# Designing a minibinder for a Halorubrum DUF4352 protein

The target is a DUF4352 domain-containing protein from Halorubrum.

Target sequence: MNRRQYLTTAGVGFVGVLAGCSGETDDGESGDGEESEGLEDYVQLQGHEFKPTQVGSGILLEVTVENVSENTLDLISIDANLYVDDERVDDGGLSIGDLPAGTTETDDMGLVDTTPDLYDEITNYDITISTRNEELTEFEQTYEYDEFNYPPDN

Starting binder: RRYYGRAVIEDADGIYRATVNIFEKGDKLKVNAKSIDPDKPLTLNVVIDKDNDGVEDLIFEEIDEDTVFLSFTVDVDGRTLDVEAEAFLQ

The predicted pose of the binder on its target:
Amino acid sequence: MNRRQYLTTAGVGFVGVLAGCSGETDDGESGDGEESEGLEDYVQLQGHEFKPTQVGSGILLEVTVENVSENTLDLISIDANLYVDDERVDDGGLSIGDLPAGTTETDDMGLVDTTPDLYDEITNYDITISTRNEELTEFEQTYEYDEFNYPPDN
Amino acid sequence: RRYYGRAVIEDADGIYRATVNIFEKGDKLKVNAKSIDPDKPLTLNVVIDKDNDGVEDLIFEEIDEDTVFLSFTVDVDGRTLDVEAEAFLQ
């Protein structure tokens, strides 16, 4: 198929990217997008990476987020759950305080129960990000991943 | 409950100033601390039983309704680490 012809539109064909998106298959909001806000109007998940623990047990989950709103966010909460099939085998979280508008932060959460015997057993995990605006309205979104690949050996 | 704050970690070679996340889960505390000095990297990830085991001299006290103090000594990976932290309910 000619990529050039649908480069910008890749148009209908880039549905695959949306199918890979966490948690949401549509526009992310049920109502009129112009009238409702979601978590991604405030915080965007830029990436995540599992890393070895330097001191202690388990592994780390490194998360990168950006404040895409116009105001400082005084709290961003990030939680993760790791599963074997439908059974949660670990969970972790981190908090980011005072993230100025337009800035990016990278930080780690601990997954202390994710020991080497689980690396081949974990089937899926999720990451939930939440924040609140100046009116203390809370926003939350869960990103789901159906493949756990650690340690990375390609 | 989750708490976020600052910690000082000391070993035989010196002091690390860190951020800390504390997850209170029943009788356990999951503690993750990370050095804020890029020239002195350290990431600590431990589980503490509030009833005593796994660490020395554990103190976990509410300073006020939104603030906790955490202090302990842990031997891990051949290092002895003294941790003191003040963290705030999230």

Every structure and effect on binding described here is computed by a prediction model, not measured.

## Binder strands 1, 3 and 5

Q: Binder R2 forms a salt bridge with target D79, and binder N45 hydrogen-bonds to the target backbone at V55, S57 and I59. What do R2Q and N45D do?

A: Predicted affinity falls, so the starting design remains the incumbent, the best so far. The model cannot place this mutant reliably. Losing the arginine's charge may matter.

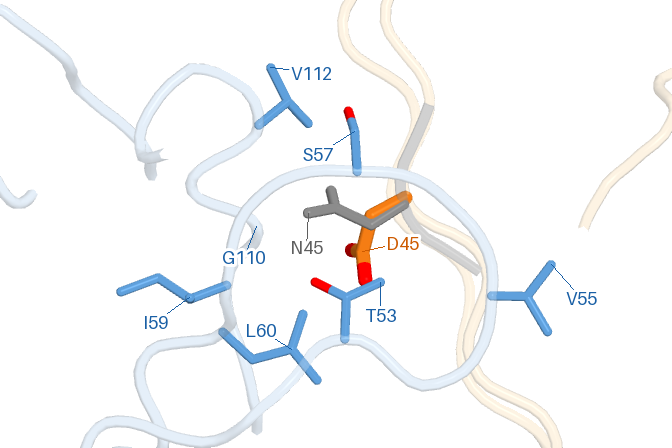
N45D laid onto the earlier pose, with the old side chain gray, the new one orange, and target residues including V55, S57 and I59 blue. Here and below, any dashes link polar atoms that lie close in one sampled model; the text follows the consensus of the predictions, so the two can differ.

Q: Binder N45 also pairs its own backbone with target V55 and S57, while binder Q90 rests against target S95. How do N45P and Q90I fare?

A: The mutant comes out behind in the prediction. P45 touches only target V112, I90 meets target L75, and binder T43 loses its backbone bond to target V55. Proline lacks an amide hydrogen, which probably disrupts the pairing.

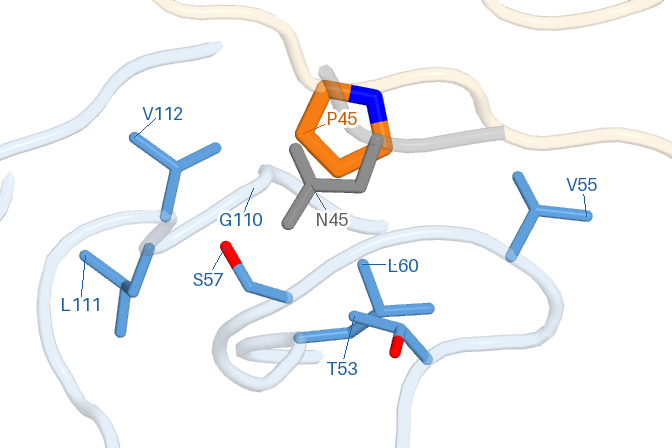
N45P near target V55, S57 and V112.

Q: Binder R2 pairs with target D79, and binder K25 with target D91, close to the target's like-charged R88. What follows from R2M and K25Y?

A: Computed binding goes down, and the binding position is uncertain. Losing the salt bridges plausibly outweighs any relief from repulsion.

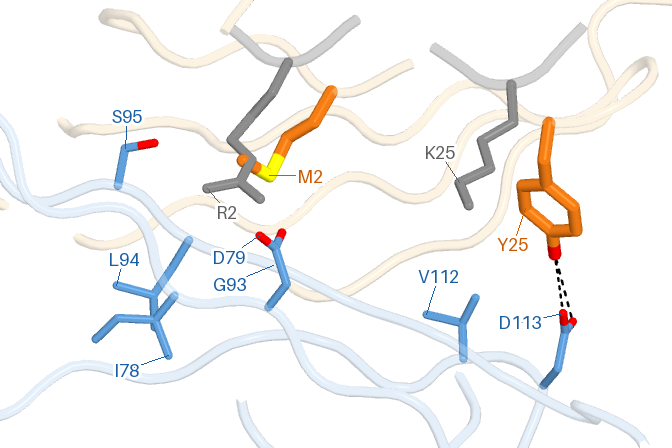
R2M and K25Y with target D79, L94 and D113.

Q: Binder R2 also contacts target G93 and L94, and binder N45 lies against target L60, G110 and V112. What about R2S with N45T?

A: Predicted affinity falls sharply, with no dependable pose. Serine presumably cannot replace arginine's reach and charge, though threonine may share the blame.

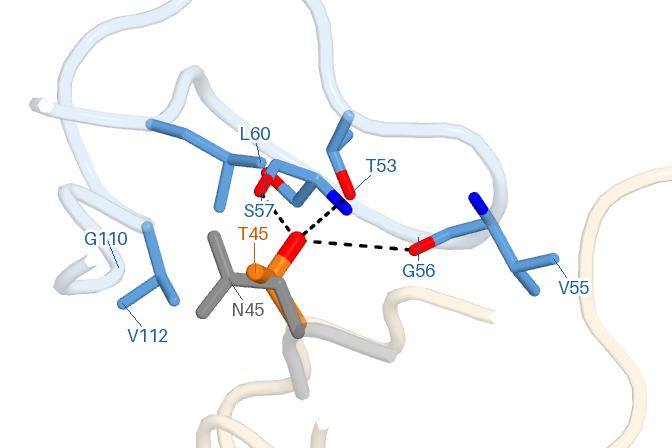
N45T among target V55, S57, L60 and V112.

Q: Binder N21, on strand 3, touches target L94 and bonds to the backbone of S95; binder P41, in a loop, grazes target Q54. What is the effect of N21S and P41T?

A: The predicted effect is strongly negative, and the new contacts are uncertain. Serine may be too short to keep the hydrogen bond.

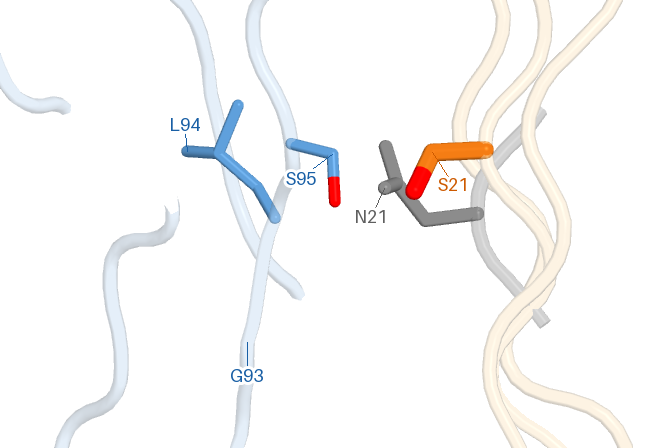
N21S beside target G93, L94 and S95.

Q: Binder N45 holds the target backbone around V55 and S57, whereas binder G54, in a loop, has no lasting contact. What happens with N45D and G54N?

A: Predicted affinity rises, and both mutations enter the incumbent. The binder shifts: D45 now contacts target T53 and Q54 while keeping V55 and L60, and N54 brushes target V55 and G56. Binder Y4 gains a bond to target G97, and binder K25 leaves target R88 and takes over the bridge to target D90 from binder K30.

The gain may come from this repositioning. It also suggests that R2Q hurt the earlier N45D mutant, although neither mutant isolates the aspartate.

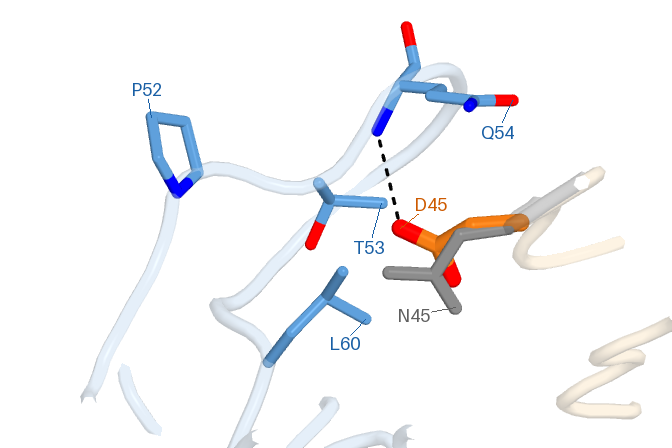
N45D with target T53, Q54 and L60, the old binder laid onto the new pose.

## Around target S95, V112 and E105

Q: Binder R2 bridges to target D79, binder N21 contacts target L94 and S95, and binder K28, on strand 4, meets target S57 and V112. How do R2Y, N21Y and K28L compare?

A: By the model, this mutant is much less likely to bind, and it has no trustworthy placement. Lost positive charge and crowding by the rings are both possible causes.

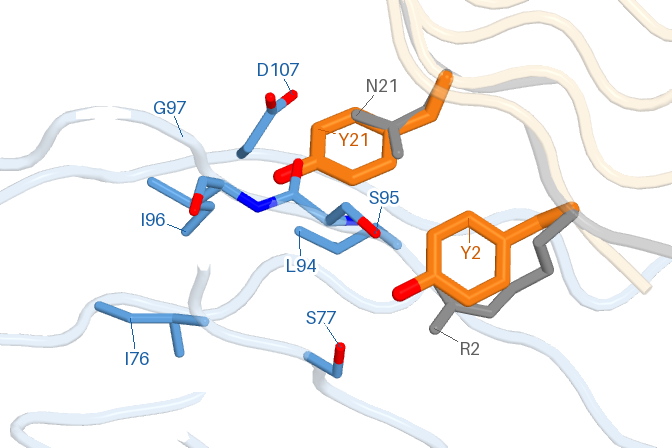
R2Y and N21Y laid onto the earlier pose, near target S77, L94, S95 and D107.

Q: Binder Y4, on strand 1, lies along target S95 to G97. Binder K28 bonds to target S57, and binder D75, on strand 7, skims target V55. What do Y4R, K28Y and D75G bring?

A: Computed binding drops steeply, leaving the pose unresolved. Arginine may be a poor substitute for a flat ring against the target strand, but the effects cannot be separated.

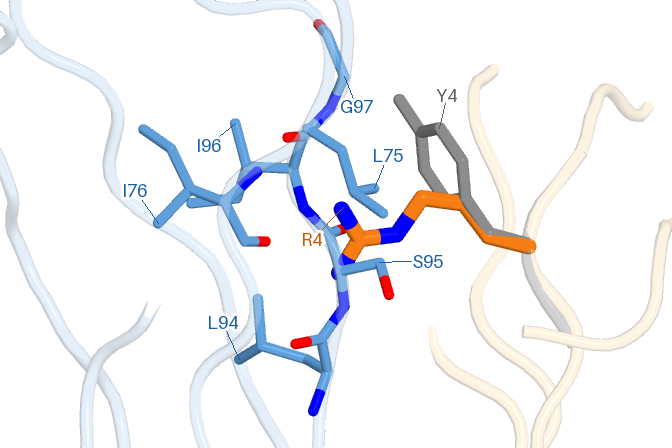
Y4R laid onto the earlier pose, beside target S95, I96 and G97.

Q: Binder D45 sits against target T53, Q54 and L60, and binder Q90 hydrogen-bonds to target S95. What happens with D45W and Q90Y?

A: The mutant comes out far behind in the prediction, with no reliable arrangement. Tryptophan may be too bulky where the backbones meet.

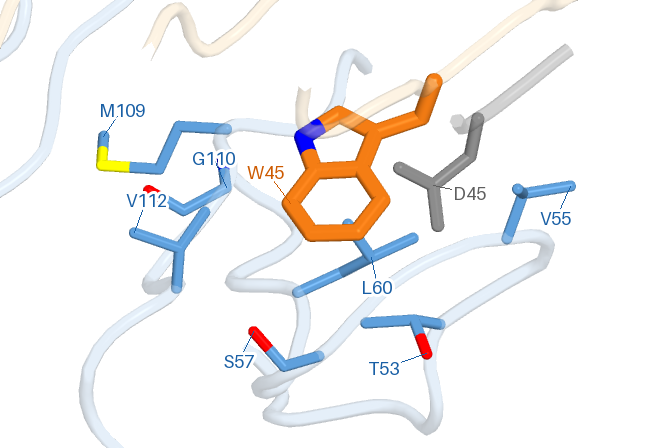
D45W amid target T53, V55, L60 and M109.

Q: Binder K34, on strand 4, bridges to target E105 and bonds to the backbone of T106; binder D75 hardly reaches target V55. What do K34A and D75S change?

A: Predicted affinity falls. A34 makes no lasting contact, S75 stays marginal, and binder K28 loses its bond to target S57. The missing salt bridge is the likeliest cause.

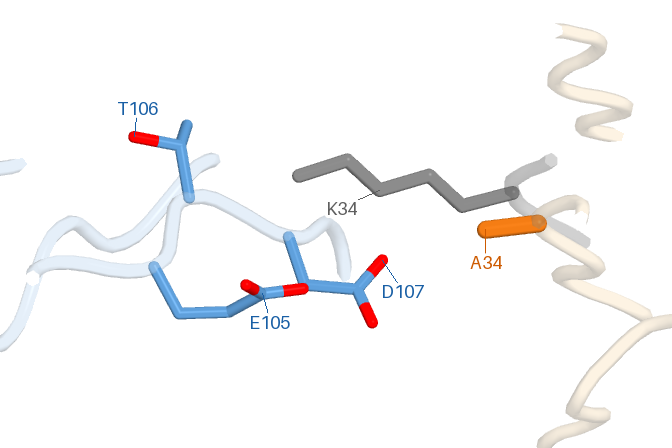
K34A opposite target E105, T106 and D107.

## The surface around target L60 and D108

Q: Binder K30, on strand 4, touches target G110 and V112. Binder V47, on strand 5, contacts target V55, G56 and V112, while binder D66, in a loop, has no steady partner. What comes of K30F, V47I and D66N?

A: Computed binding goes up greatly, and all three mutations are carried forward. F30 spreads over target L60, D108, M109 and G110. I47 touches target T53, G58 and V112 and keeps the backbone bond to V55, while N66 stays uninvolved.

The larger nonpolar side chains probably fill the interface better, enough to offset binder D45 now approaching the like-charged target D108. No single mutation can claim the gain.

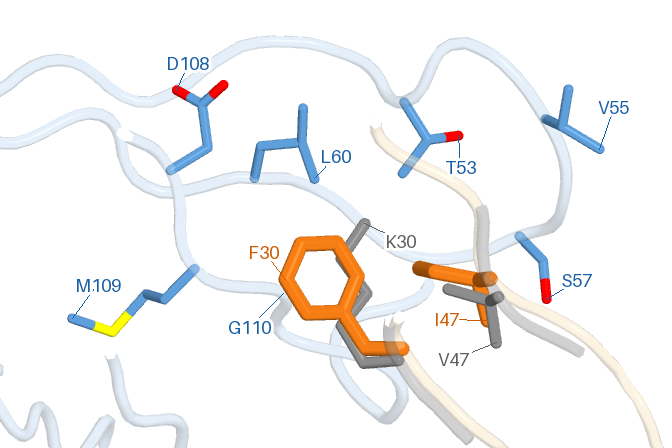
V47I and K30F with target T53, V55, L60, D108 and M109.

Q: Binder N21 contacts target L94 and S95, and binder N32, on strand 4, hydrogen-bonds to target D107. How do N21K and N32F fare?

A: The predicted effect is negative. K21 keeps the bond to target S95 and adds a salt bridge with D107, and F32 lies against target D107 and D108. However, the N32 hydrogen bond is gone, and binder Y4 and F23 lose contacts. These losses seem to outweigh the new charge pair.

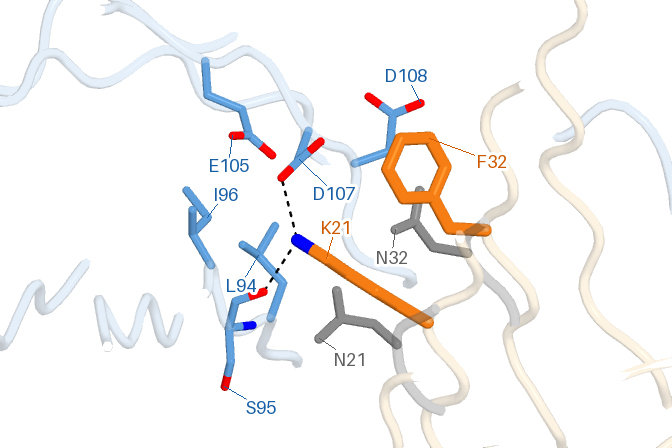
N21K and N32F near target S95, D107 and D108.

Q: Binder F30 covers target L60 and D108 to G110, and binder T43, on strand 5, bonds through its backbone to target Q54. What about F30R with T43A?

A: Predicted affinity falls a long way. R30 bonds to the backbone of target D108 but misses L60, and A43 only grazes target Q54. A charged side chain probably suits this patch poorly, despite the nearby acid.

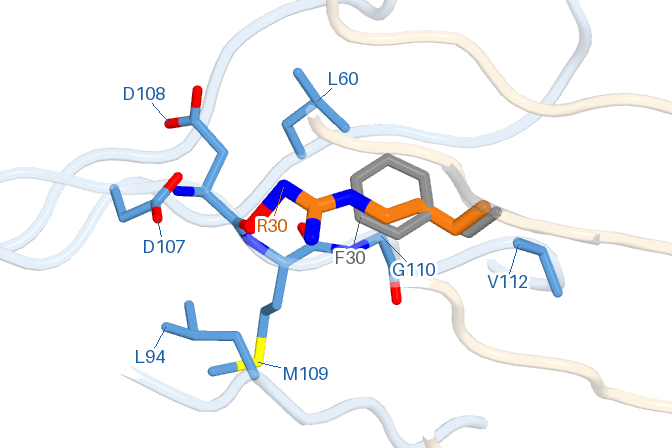
F30R with target L60, D108, M109 and G110.

Q: Binder F23, on strand 3, rests on target D91 and G92. Binder D45 contacts target Q54, L60 and D108, and binder V76, on strand 7, touches target Q54. What do F23W, D45E and V76I do?

A: This mutant finishes far behind in the prediction. W23 also reaches target G93, E45 adds a salt bridge with target K51 while staying near D108, and I76 moves to target V55. These contacts do not explain the loss.

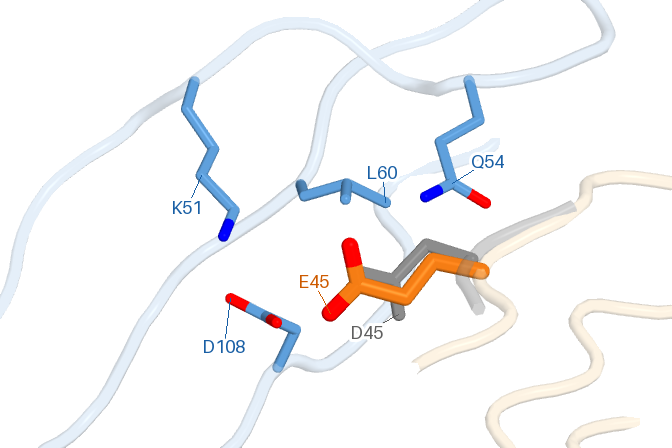
D45E among target K51, Q54, L60 and D108.

Q: Binder F30 spans target L60 and D108 to G110, binder V46 touches target V55, and binder Q90 bonds to target S95. What follows from F30L, V46I and Q90D?

A: Binding becomes much less likely, by the model. I46 and D90 keep their target partners, but L30 reaches only target G110, and binder N32 loses its bond to target D107. Being nonpolar seems insufficient at binder position 30; the ring's breadth probably matters.

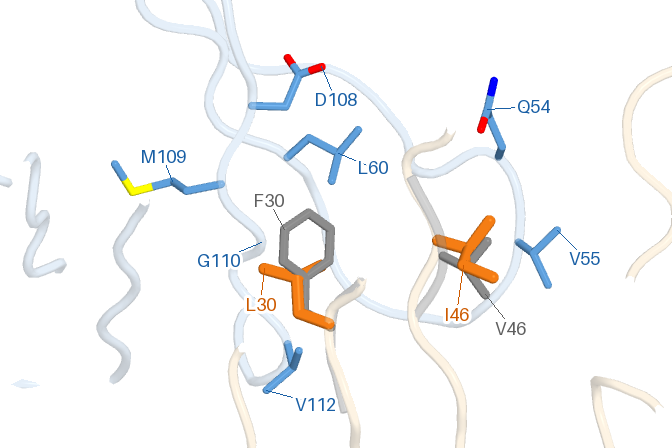
F30L and V46I with target V55, L60 and G110.

Q: Binder V20, on strand 3, has no steady contact. Binder K34 bridges to target E105, and binder D45 lies against target L60 and D108. What is the result of V20I, K34R and D45F?

A: Computed binding goes down sharply. I20 stays uninvolved, R34 scarcely reaches target E105 to D107, and F45 keeps the aspartate's contacts without its charge. The lost lysine bridge may be responsible, as may extra bulk at binder position 45.

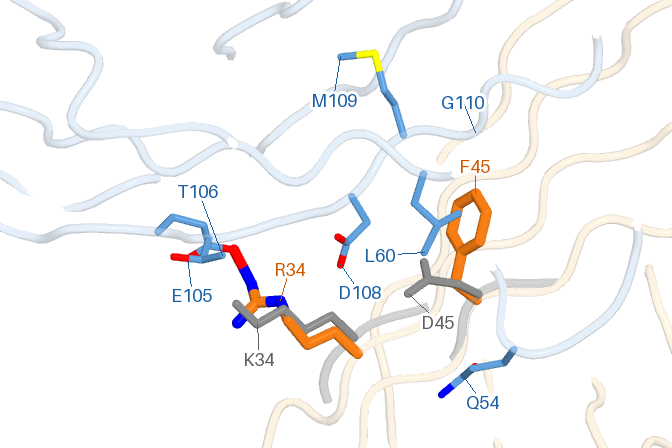
D45F and K34R with target Q54, L60, E105 and D108.

## The whole interface

The best design carries K30F, N45D, V47I, G54N and D66N. It comes out far ahead of the start in the prediction, with a confidently modelled interface.

Final binder: RRYYGRAVIEDADGIYRATVNIFEKGDKLFVNAKSIDPDKPLTLDVIIDKDNDNVEDLIFEEIDENTVFLSFTVDVDGRTLDVEAEAFLQ

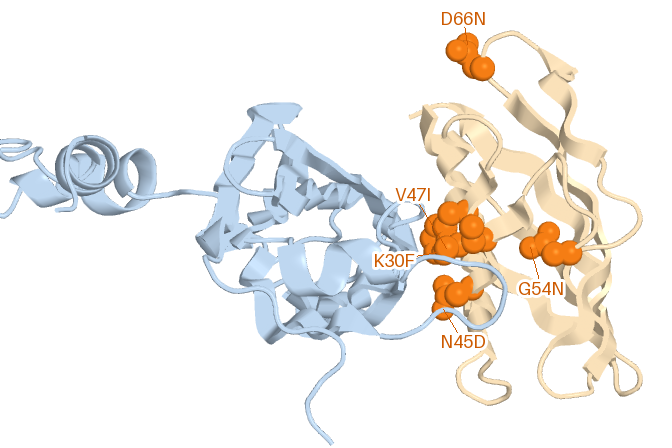
The final complex, with the target pale blue, the binder pale orange and the side chains changed from the start as orange spheres.

The predictions favor a nonpolar center, with binder F30 over target L60 and D108 to G110, and binder I47 against target T53, G58 and V112. They also favor backbone bonds from binder strand 5 to target Q54 and V55, with a compact aspartate at binder position 45.

Around this center, they favor positive side chains facing the target's acids: binder R2 at target D79, binder K25 at target D90, D91 and D113, and binder K34 at target E105. The binder's Y4 and F23 rings lie along a target strand, while its short amides N21 and N32 bond to target S95 and D107.

The predictions argue against removing those charges, swapping binder K34 for arginine, replacing the F30 ring, or putting proline or a larger residue at binder position 45. Because every mutant combines mutations, each of these single-position preferences remains an inference.